Student: The target is an N-acetyltransferase domain-containing protein from Actinomycetes: MSTTPQLAEITSANLEAAFAVRVRSDQEHLVESVEKSLAEAYVHPGVAWPRLVLDGDRAVGFLMAFLDIDWKGDGSGTDLRSGLWRLNIAADAQGRGYGRFAVESVAAEIRRRGGDRLFVTWHPGPDGPEPFYLGLGFRTTGETSGGQTVGVLELTG

The starting minibinder is: MTLLERILQKLKIELLRRHPEVTDEEFEAHAEALKKYGPVGMAELLAIIYDIPSYKDFGDPRKIPRF

Co-folded model of the target and the binder:
Amino acid sequence: MSTTPQLAEITSANLEAAFAVRVRSDQEHLVESVEKSLAEAYVHPGVAWPRLVLDGDRAVGFLMAFLDIDWKGDGSGTDLRSGLWRLNIAADAQGRGYGRFAVESVAAEIRRRGGDRLFVTWHPGPDGPEPFYLGLGFRTTGETSGGQTVGVLELTG
Amino acid sequence: MTLLERILQKLKIELLRRHPEVTDEEFEAHAEALKKYGPVGMAELLAIIYDIPSYKDFGDPRKIPRF
């Protein structure tokens, strides 16, 4: 019987396994390292939501969500966005559904918190992740952010 | 070691890889500043490692989706 992937909080016990999650070398320009992401989580503790993706006792991926960002930056709270900030699937674990699991897990957490949309930005280049996100049902919003395409997945229903 | 100290060890490796002229003493000064200033100190260290012009932009949580 195969195991079902699970999320785990990053702890002292699993930190080395988290650091060992590396995308393929040709993908390193598309996503930041786990150590940089965890340092960013330290900078943004109320917003960043880092998790290890486990299959059994094997660390197959890392994700970091962002939660309830004031997208306008004006304090109004009229455009709060949650979404996926980082997604690193280990090079030897790709193509096995772990990326879909990661996105679905973030979607579930956003729903649990009362949200109805999952945002992501992605590098628009030909080797970038756009086919992955479109295949999961994301649509582009027409916005850009820092030169990246903004996509959204509706979580209602 | 604490979780933070282990993250700093990894960041030290990346700092020295990108900026091989930096000494252990200079890194320890950044680590001490981080202990004193918390998230602002970490944002400064990240700006140095990754050649970002201003750590004050990292200190604004409303800007974190940027790459």

How does it sit?

Tutor: All structures and binding effects here are computed estimates, not measurements. The binder's first and third helices lie against target helices bearing Leu15, Ala39, Tyr42 and Val43, while its tail reaches target His44 and Ser145. Each round changes the best binder so far, the parent.

Student: Binder Leu46 touches target Ala39 and Glu40; binder Phe58 grazes Glu40 and His44. Is leucine 46 to serine with phenylalanine 58 to isoleucine an improvement?

Tutor: No, it's a large predicted step backward, with no reliable placement. Lost hydrophobic bulk may matter, but neither change is isolated.

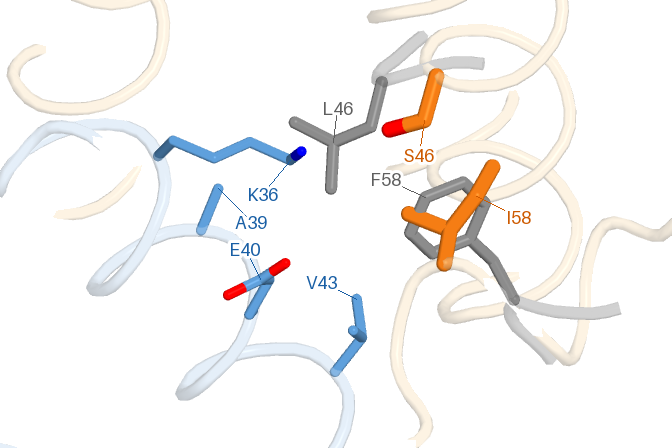
Leucine 46 to serine and phenylalanine 58 to isoleucine near target Ala39 and Glu40, with old side chains gray, new orange and target residues blue. Throughout, dashed lines are the polar contacts of just the one model drawn; some don't hold up in repeat predictions, and the text doesn't count them.

Student: Binder Arg6 hydrogen-bonds to target Ser12, touches Leu15 and forms a salt bridge with Glu16. Any binding penalty from arginine 6 to proline?

Tutor: None predicted, and no bonus, so the parent stays. Proline meets target Leu15 and Phe19, perhaps offsetting the lost polar contacts.

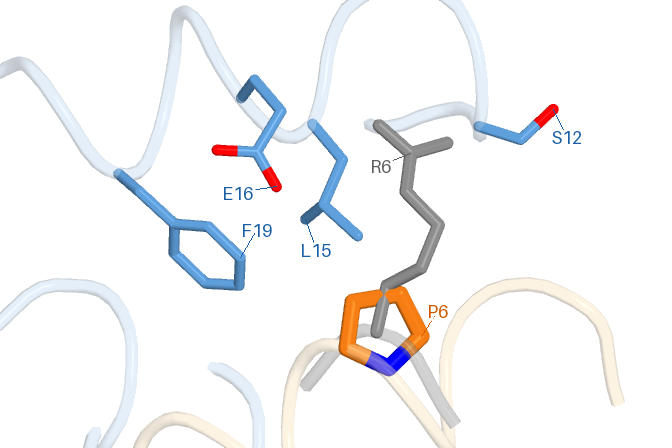
Arginine 6 to proline near target Leu15, Glu16 and Phe19.

Student: Binder Ile64 rests on target His44. True or false: isoleucine 64 to threonine strengthens binding.

Tutor: False; predicted binding is essentially unchanged. Threonine finds no lasting partner, but binder Pro61 gains target Phe66 and Trp85, possibly compensating.

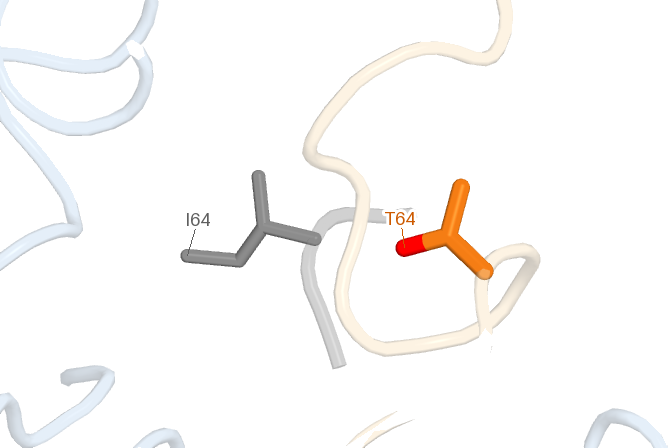
Isoleucine 64 to threonine, with the old binder overlaid on the new pose.

Student: Binder Met42 nestles against target Ala39, Tyr42 and Val43. Your verdict on methionine 42 to phenylalanine: help, hindrance or neither?

Tutor: A major predicted hindrance. The ring loses target Val43 and the binder shifts, suggesting that flexible methionine fits where a rigid ring cannot.

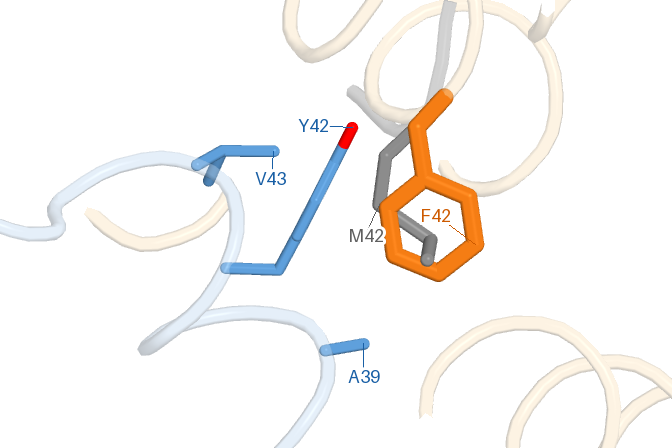
Methionine 42 to phenylalanine near target Ala39, Tyr42 and Val43.

Student: Binder Phe67 only brushes target Trp85, Arg86, Thr121 and Gln148. Does phenylalanine 67 to glutamine improve on the parent?

Tutor: Yes, predicted binding improves, making this the parent. The side chain hydrogen-bonds to target Tyr133 and the backbones of Leu87 and Thr121, while its own backbone bonds to target Glu32, Arg86 and Gln148. An amide both donates and accepts hydrogen bonds, which probably suits this polar site.

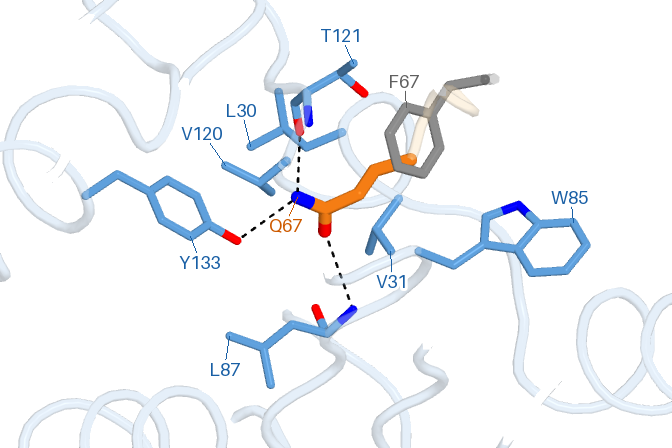
Phenylalanine 67 to glutamine near target Leu87, Thr121 and Tyr133, with the old binder overlaid on the new pose.

Student: Given that network, any penalty from glutamine 67 to histidine?

Tutor: Yes, a predicted penalty. Of those hydrogen bonds, histidine keeps only the one to target Leu87. Its ring presumably cannot match the amide's geometry.

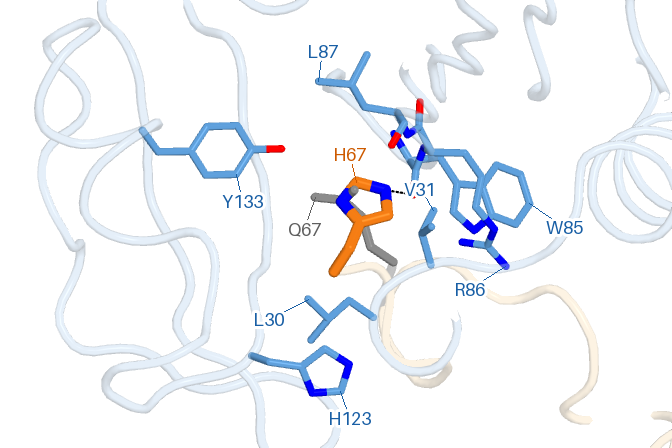
Glutamine 67 to histidine near target Arg86, Leu87 and Tyr133.

Student: Binder Lys10 lies against target Phe19 and Glu35. True or false: lysine 10 to threonine strengthens binding.

Tutor: False; modelled binding gets much weaker, and the placement is uncertain. Threonine may miss lysine's long reach and its positive charge near the glutamate.

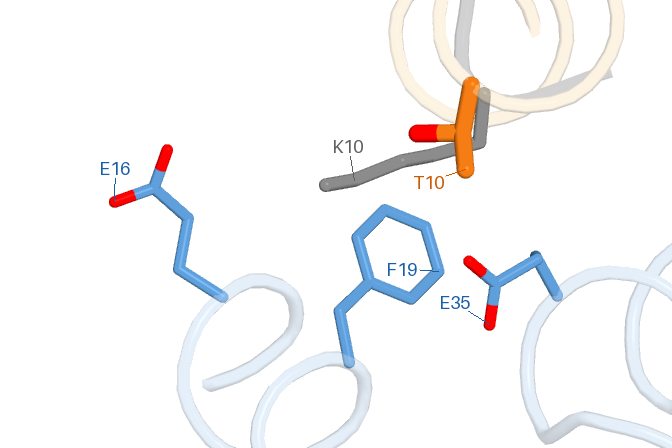
Lysine 10 to threonine near target Phe19 and Glu35.

Student: Binder Leu3 now touches target Thr11, and binder Gln67 holds its network. Your verdict on leucine 3 to serine with glutamine 67 to tyrosine?

Tutor: A severe computed hindrance, leaving no trustworthy pose. Tyrosine may be too large for the site, though serine could share the blame.

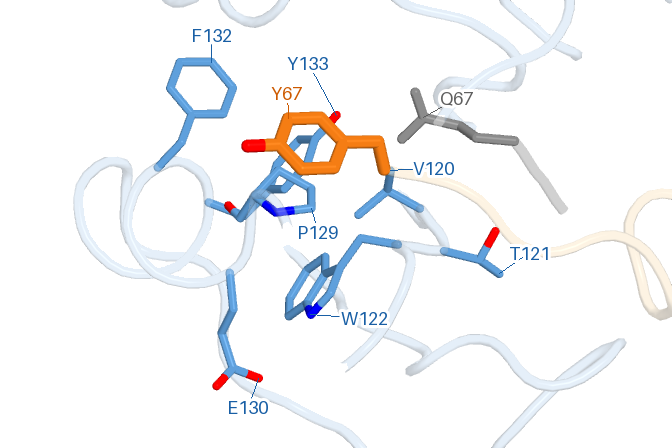
Glutamine 67 to tyrosine, overlaid on the parent's pose, near target Thr121, Trp122 and Tyr133.

Student: Binder Lys10 keeps its partners, while binder Ile64 now contacts target Trp71, Thr121 and Ser145. Is lysine 10 to leucine with isoleucine 64 to glutamate an improvement?

Tutor: No, a big step backward in prediction, without a dependable pose. Both changes make the binder more negative, perhaps unwelcome near the target's glutamates, but their effects can't be separated.

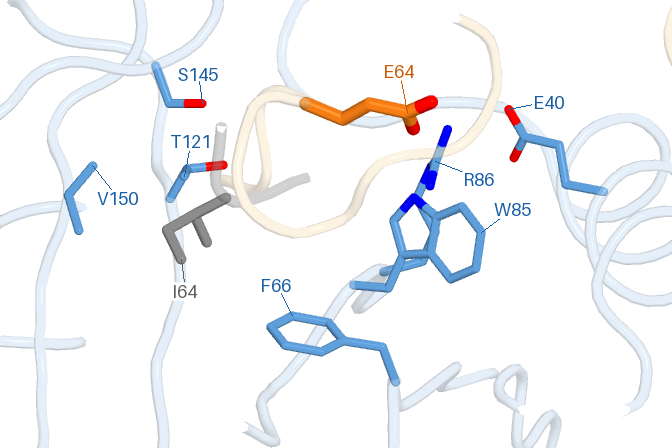
Isoleucine 64 to glutamate, overlaid on the parent's pose, near target Glu40 and Trp85.

Student: Binder Pro65 touches target Phe66 and Trp85, and its backbone bonds to Thr121. Any penalty from proline 65 to isoleucine?

Tutor: None; it's a predicted bonus, and carries forward. Isoleucine keeps both aromatic partners and adds target Ile69, probably filling this hydrophobic patch better. Binder Arg62 also gains hydrogen bonds to the backbones of target Trp71 and Lys72.

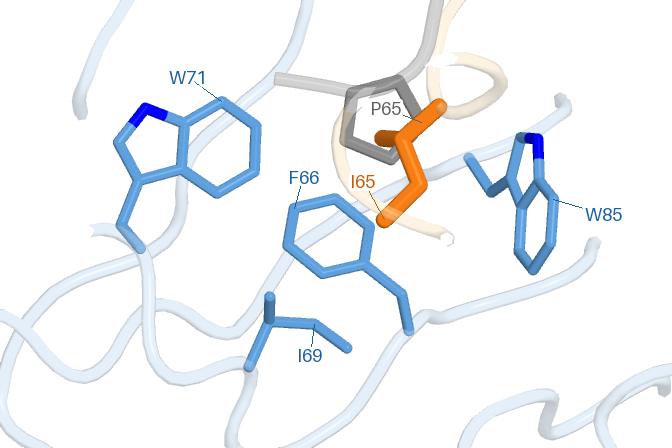
Proline 65 to isoleucine near target Phe66, Ile69 and Trp85.

Student: Binder Leu3 touches target Thr11; binder Gly59 skims target His44. True or false: leucine 3 to isoleucine with glycine 59 to leucine strengthens binding.

Tutor: True, predicted binding improves, and both join the parent. Isoleucine spans target Thr11, Ser12 and Leu15, while leucine just grazes Val43 and His44. Broader packing or a steadier binder helix could explain it; neither change earns sole credit.

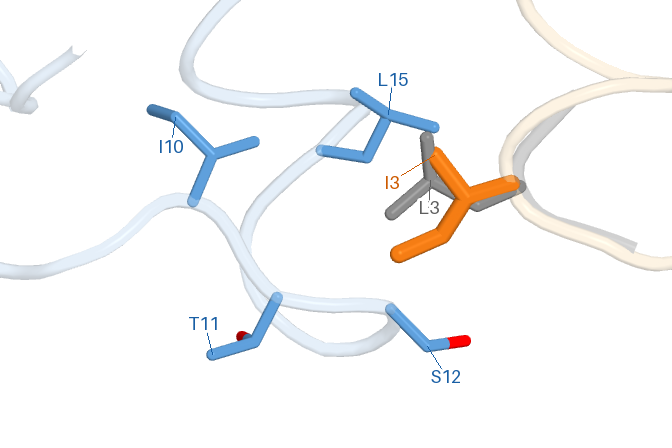
Leucine 3 to isoleucine near target Thr11, Ser12 and Leu15.

Student: Binder Pro39 sits against target Val43. Does proline 39 to aspartate help, hinder or neither?

Tutor: Neither, by prediction, so proline stays. Aspartate keeps the same contact, suggesting a tolerant position.

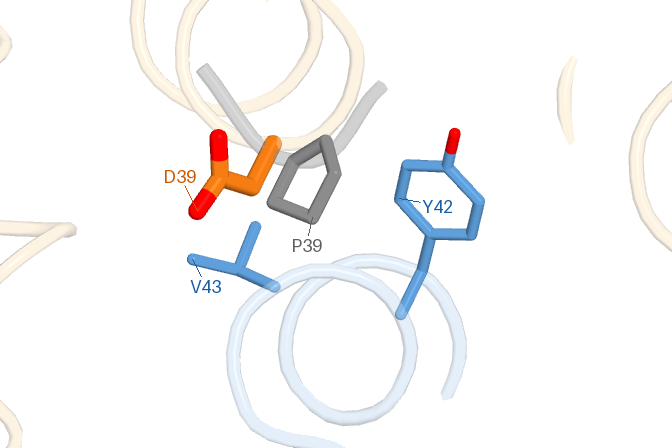
Proline 39 to aspartate near target Tyr42 and Val43.

Student: Binder Leu46 now touches only target Ala39. Is leucine 46 to arginine an improvement?

Tutor: No, it's a large predicted setback. Arginine forms a salt bridge with target Glu40, but leaves Ala39 and approaches positive Lys36. Repulsion and lost nonpolar packing probably outweigh the bridge.

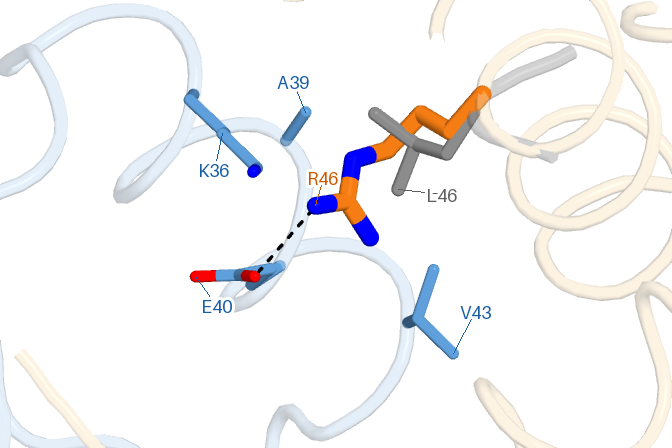
Leucine 46 to arginine near target Lys36, Ala39 and Glu40.

Student: Binder Ile64 now meets target Glu40 and Trp85. Any penalty from isoleucine 64 to leucine?

Tutor: None expected, nor any bonus; isoleucine stays. Leucine retains the packing and backbone hydrogen bond with target Trp85, which may be enough.

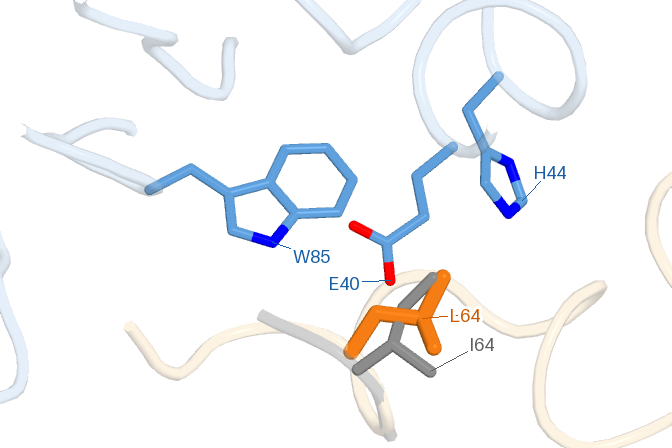
Isoleucine 64 to leucine near target Glu40 and Trp85.

Student: Binder Leu34 touches target Tyr42, and binder Gln67 occupies its polar site. True or false: leucine 34 to tryptophan with glutamine 67 to isoleucine strengthens binding.

Tutor: False; computed binding weakens. Tryptophan makes no consistent contact, and isoleucine keeps only target Val31 and a backbone bond to Gln148. Either the lost packing or the missing amide could be responsible.

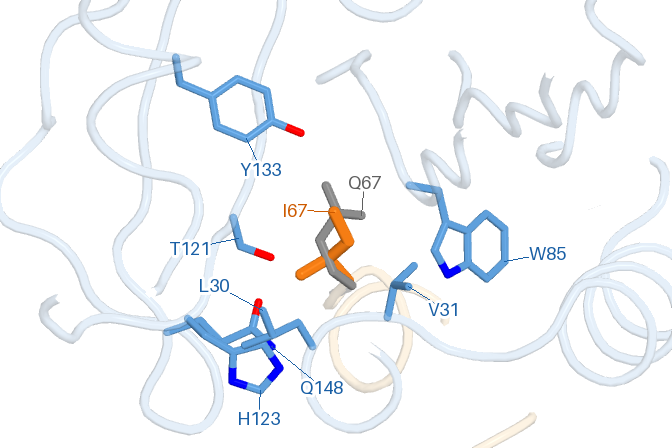
Glutamine 67 to isoleucine near target Val31, Tyr133 and Gln148.

Student: Binder Tyr50 leans on target Lys36. Could you give your verdict on tyrosine 50 to glutamine?

Tutor: A predicted hindrance. Glutamine scarcely reaches target Lys36 and Glu40; the ring likely gives lysine's carbon chain a better surface.

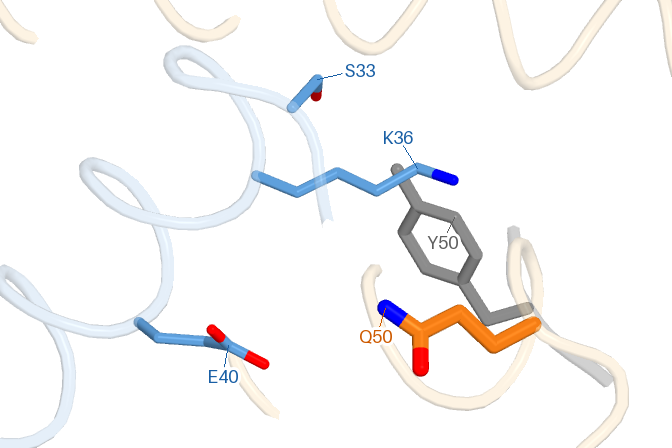
Tyrosine 50 to glutamine near target Lys36 and Glu40.

Student: Binder Gln9 and Lys56 have no persistent target contacts. Is glutamine 9 to glutamate with lysine 56 to glutamate an improvement?

Tutor: No, it's predicted to be on par, and the parent stands. Neither glutamate engages the target, which probably explains the indifference.

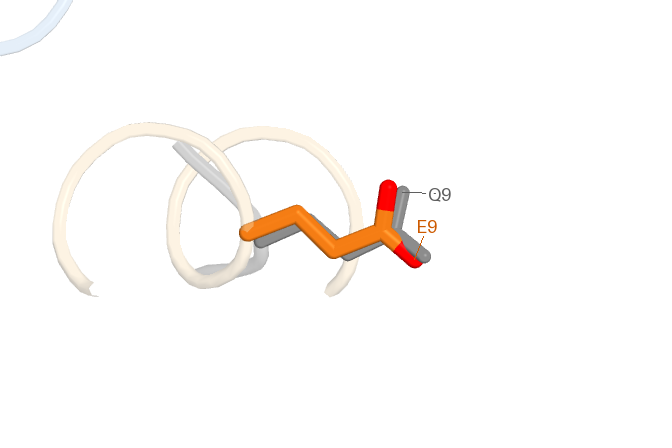
Glutamine 9 to glutamate, with no target residue near enough to draw.

Student: Binder Arg6 still contacts target Ser12, Leu15 and Glu16. Any penalty from arginine 6 to glutamate?

Tutor: None predicted, and no gain, so arginine remains. Glutamate keeps target Leu15 but loses the hydrogen bonds and puts a like charge beside Glu16. The contacts don't explain this tolerance.

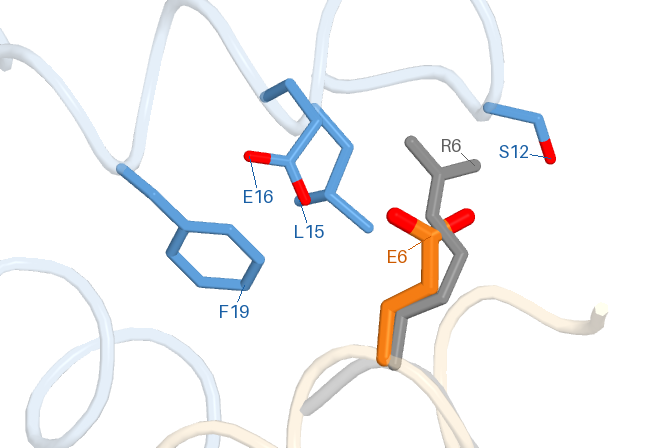
Arginine 6 to glutamate near target Ser12, Leu15 and Glu16.

Student: Which design comes out best?

Tutor: The binder carrying Ile3, Leu59, Ile65 and Gln67, with a confident modelled interface and far better predicted binding than the start: MTILERILQKLKIELLRRHPEVTDEEFEAHAEALKKYGPVGMAELLAIIYDIPSYKDFLDPRKIIRQ

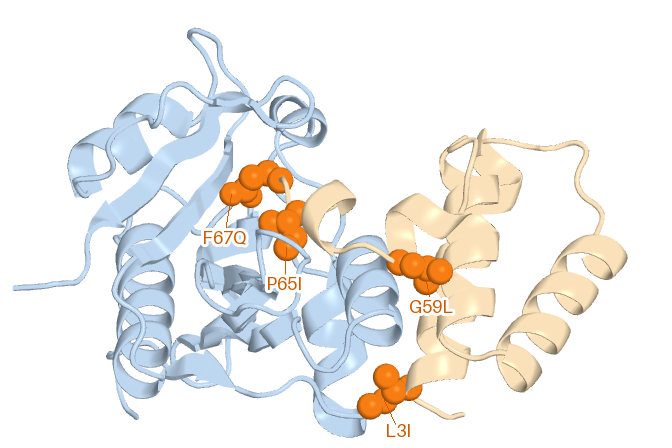
The final complex, with the target pale blue, the binder pale orange and changed side chains as orange spheres.

Student: So what does this target want?

Tutor: In the binder's tail, the predictions favor an amide at 67 for target Leu87, Thr121 and Tyr133, and a branched hydrophobic side chain at 65 for target Phe66, Ile69 and Trp85. On the binder's helices, they favor long, positive Lys10, flexible Met42, nonpolar Leu46 and aromatic Tyr50, plus Ile3 and Leu59 as a pair. Binder positions 6, 9, 39, 56 and 64 tolerate some variation. The predictions argue against shortening 10, a rigid ring at 42, positive charge at 46, and trading away the ring at 50 or the amide at 67.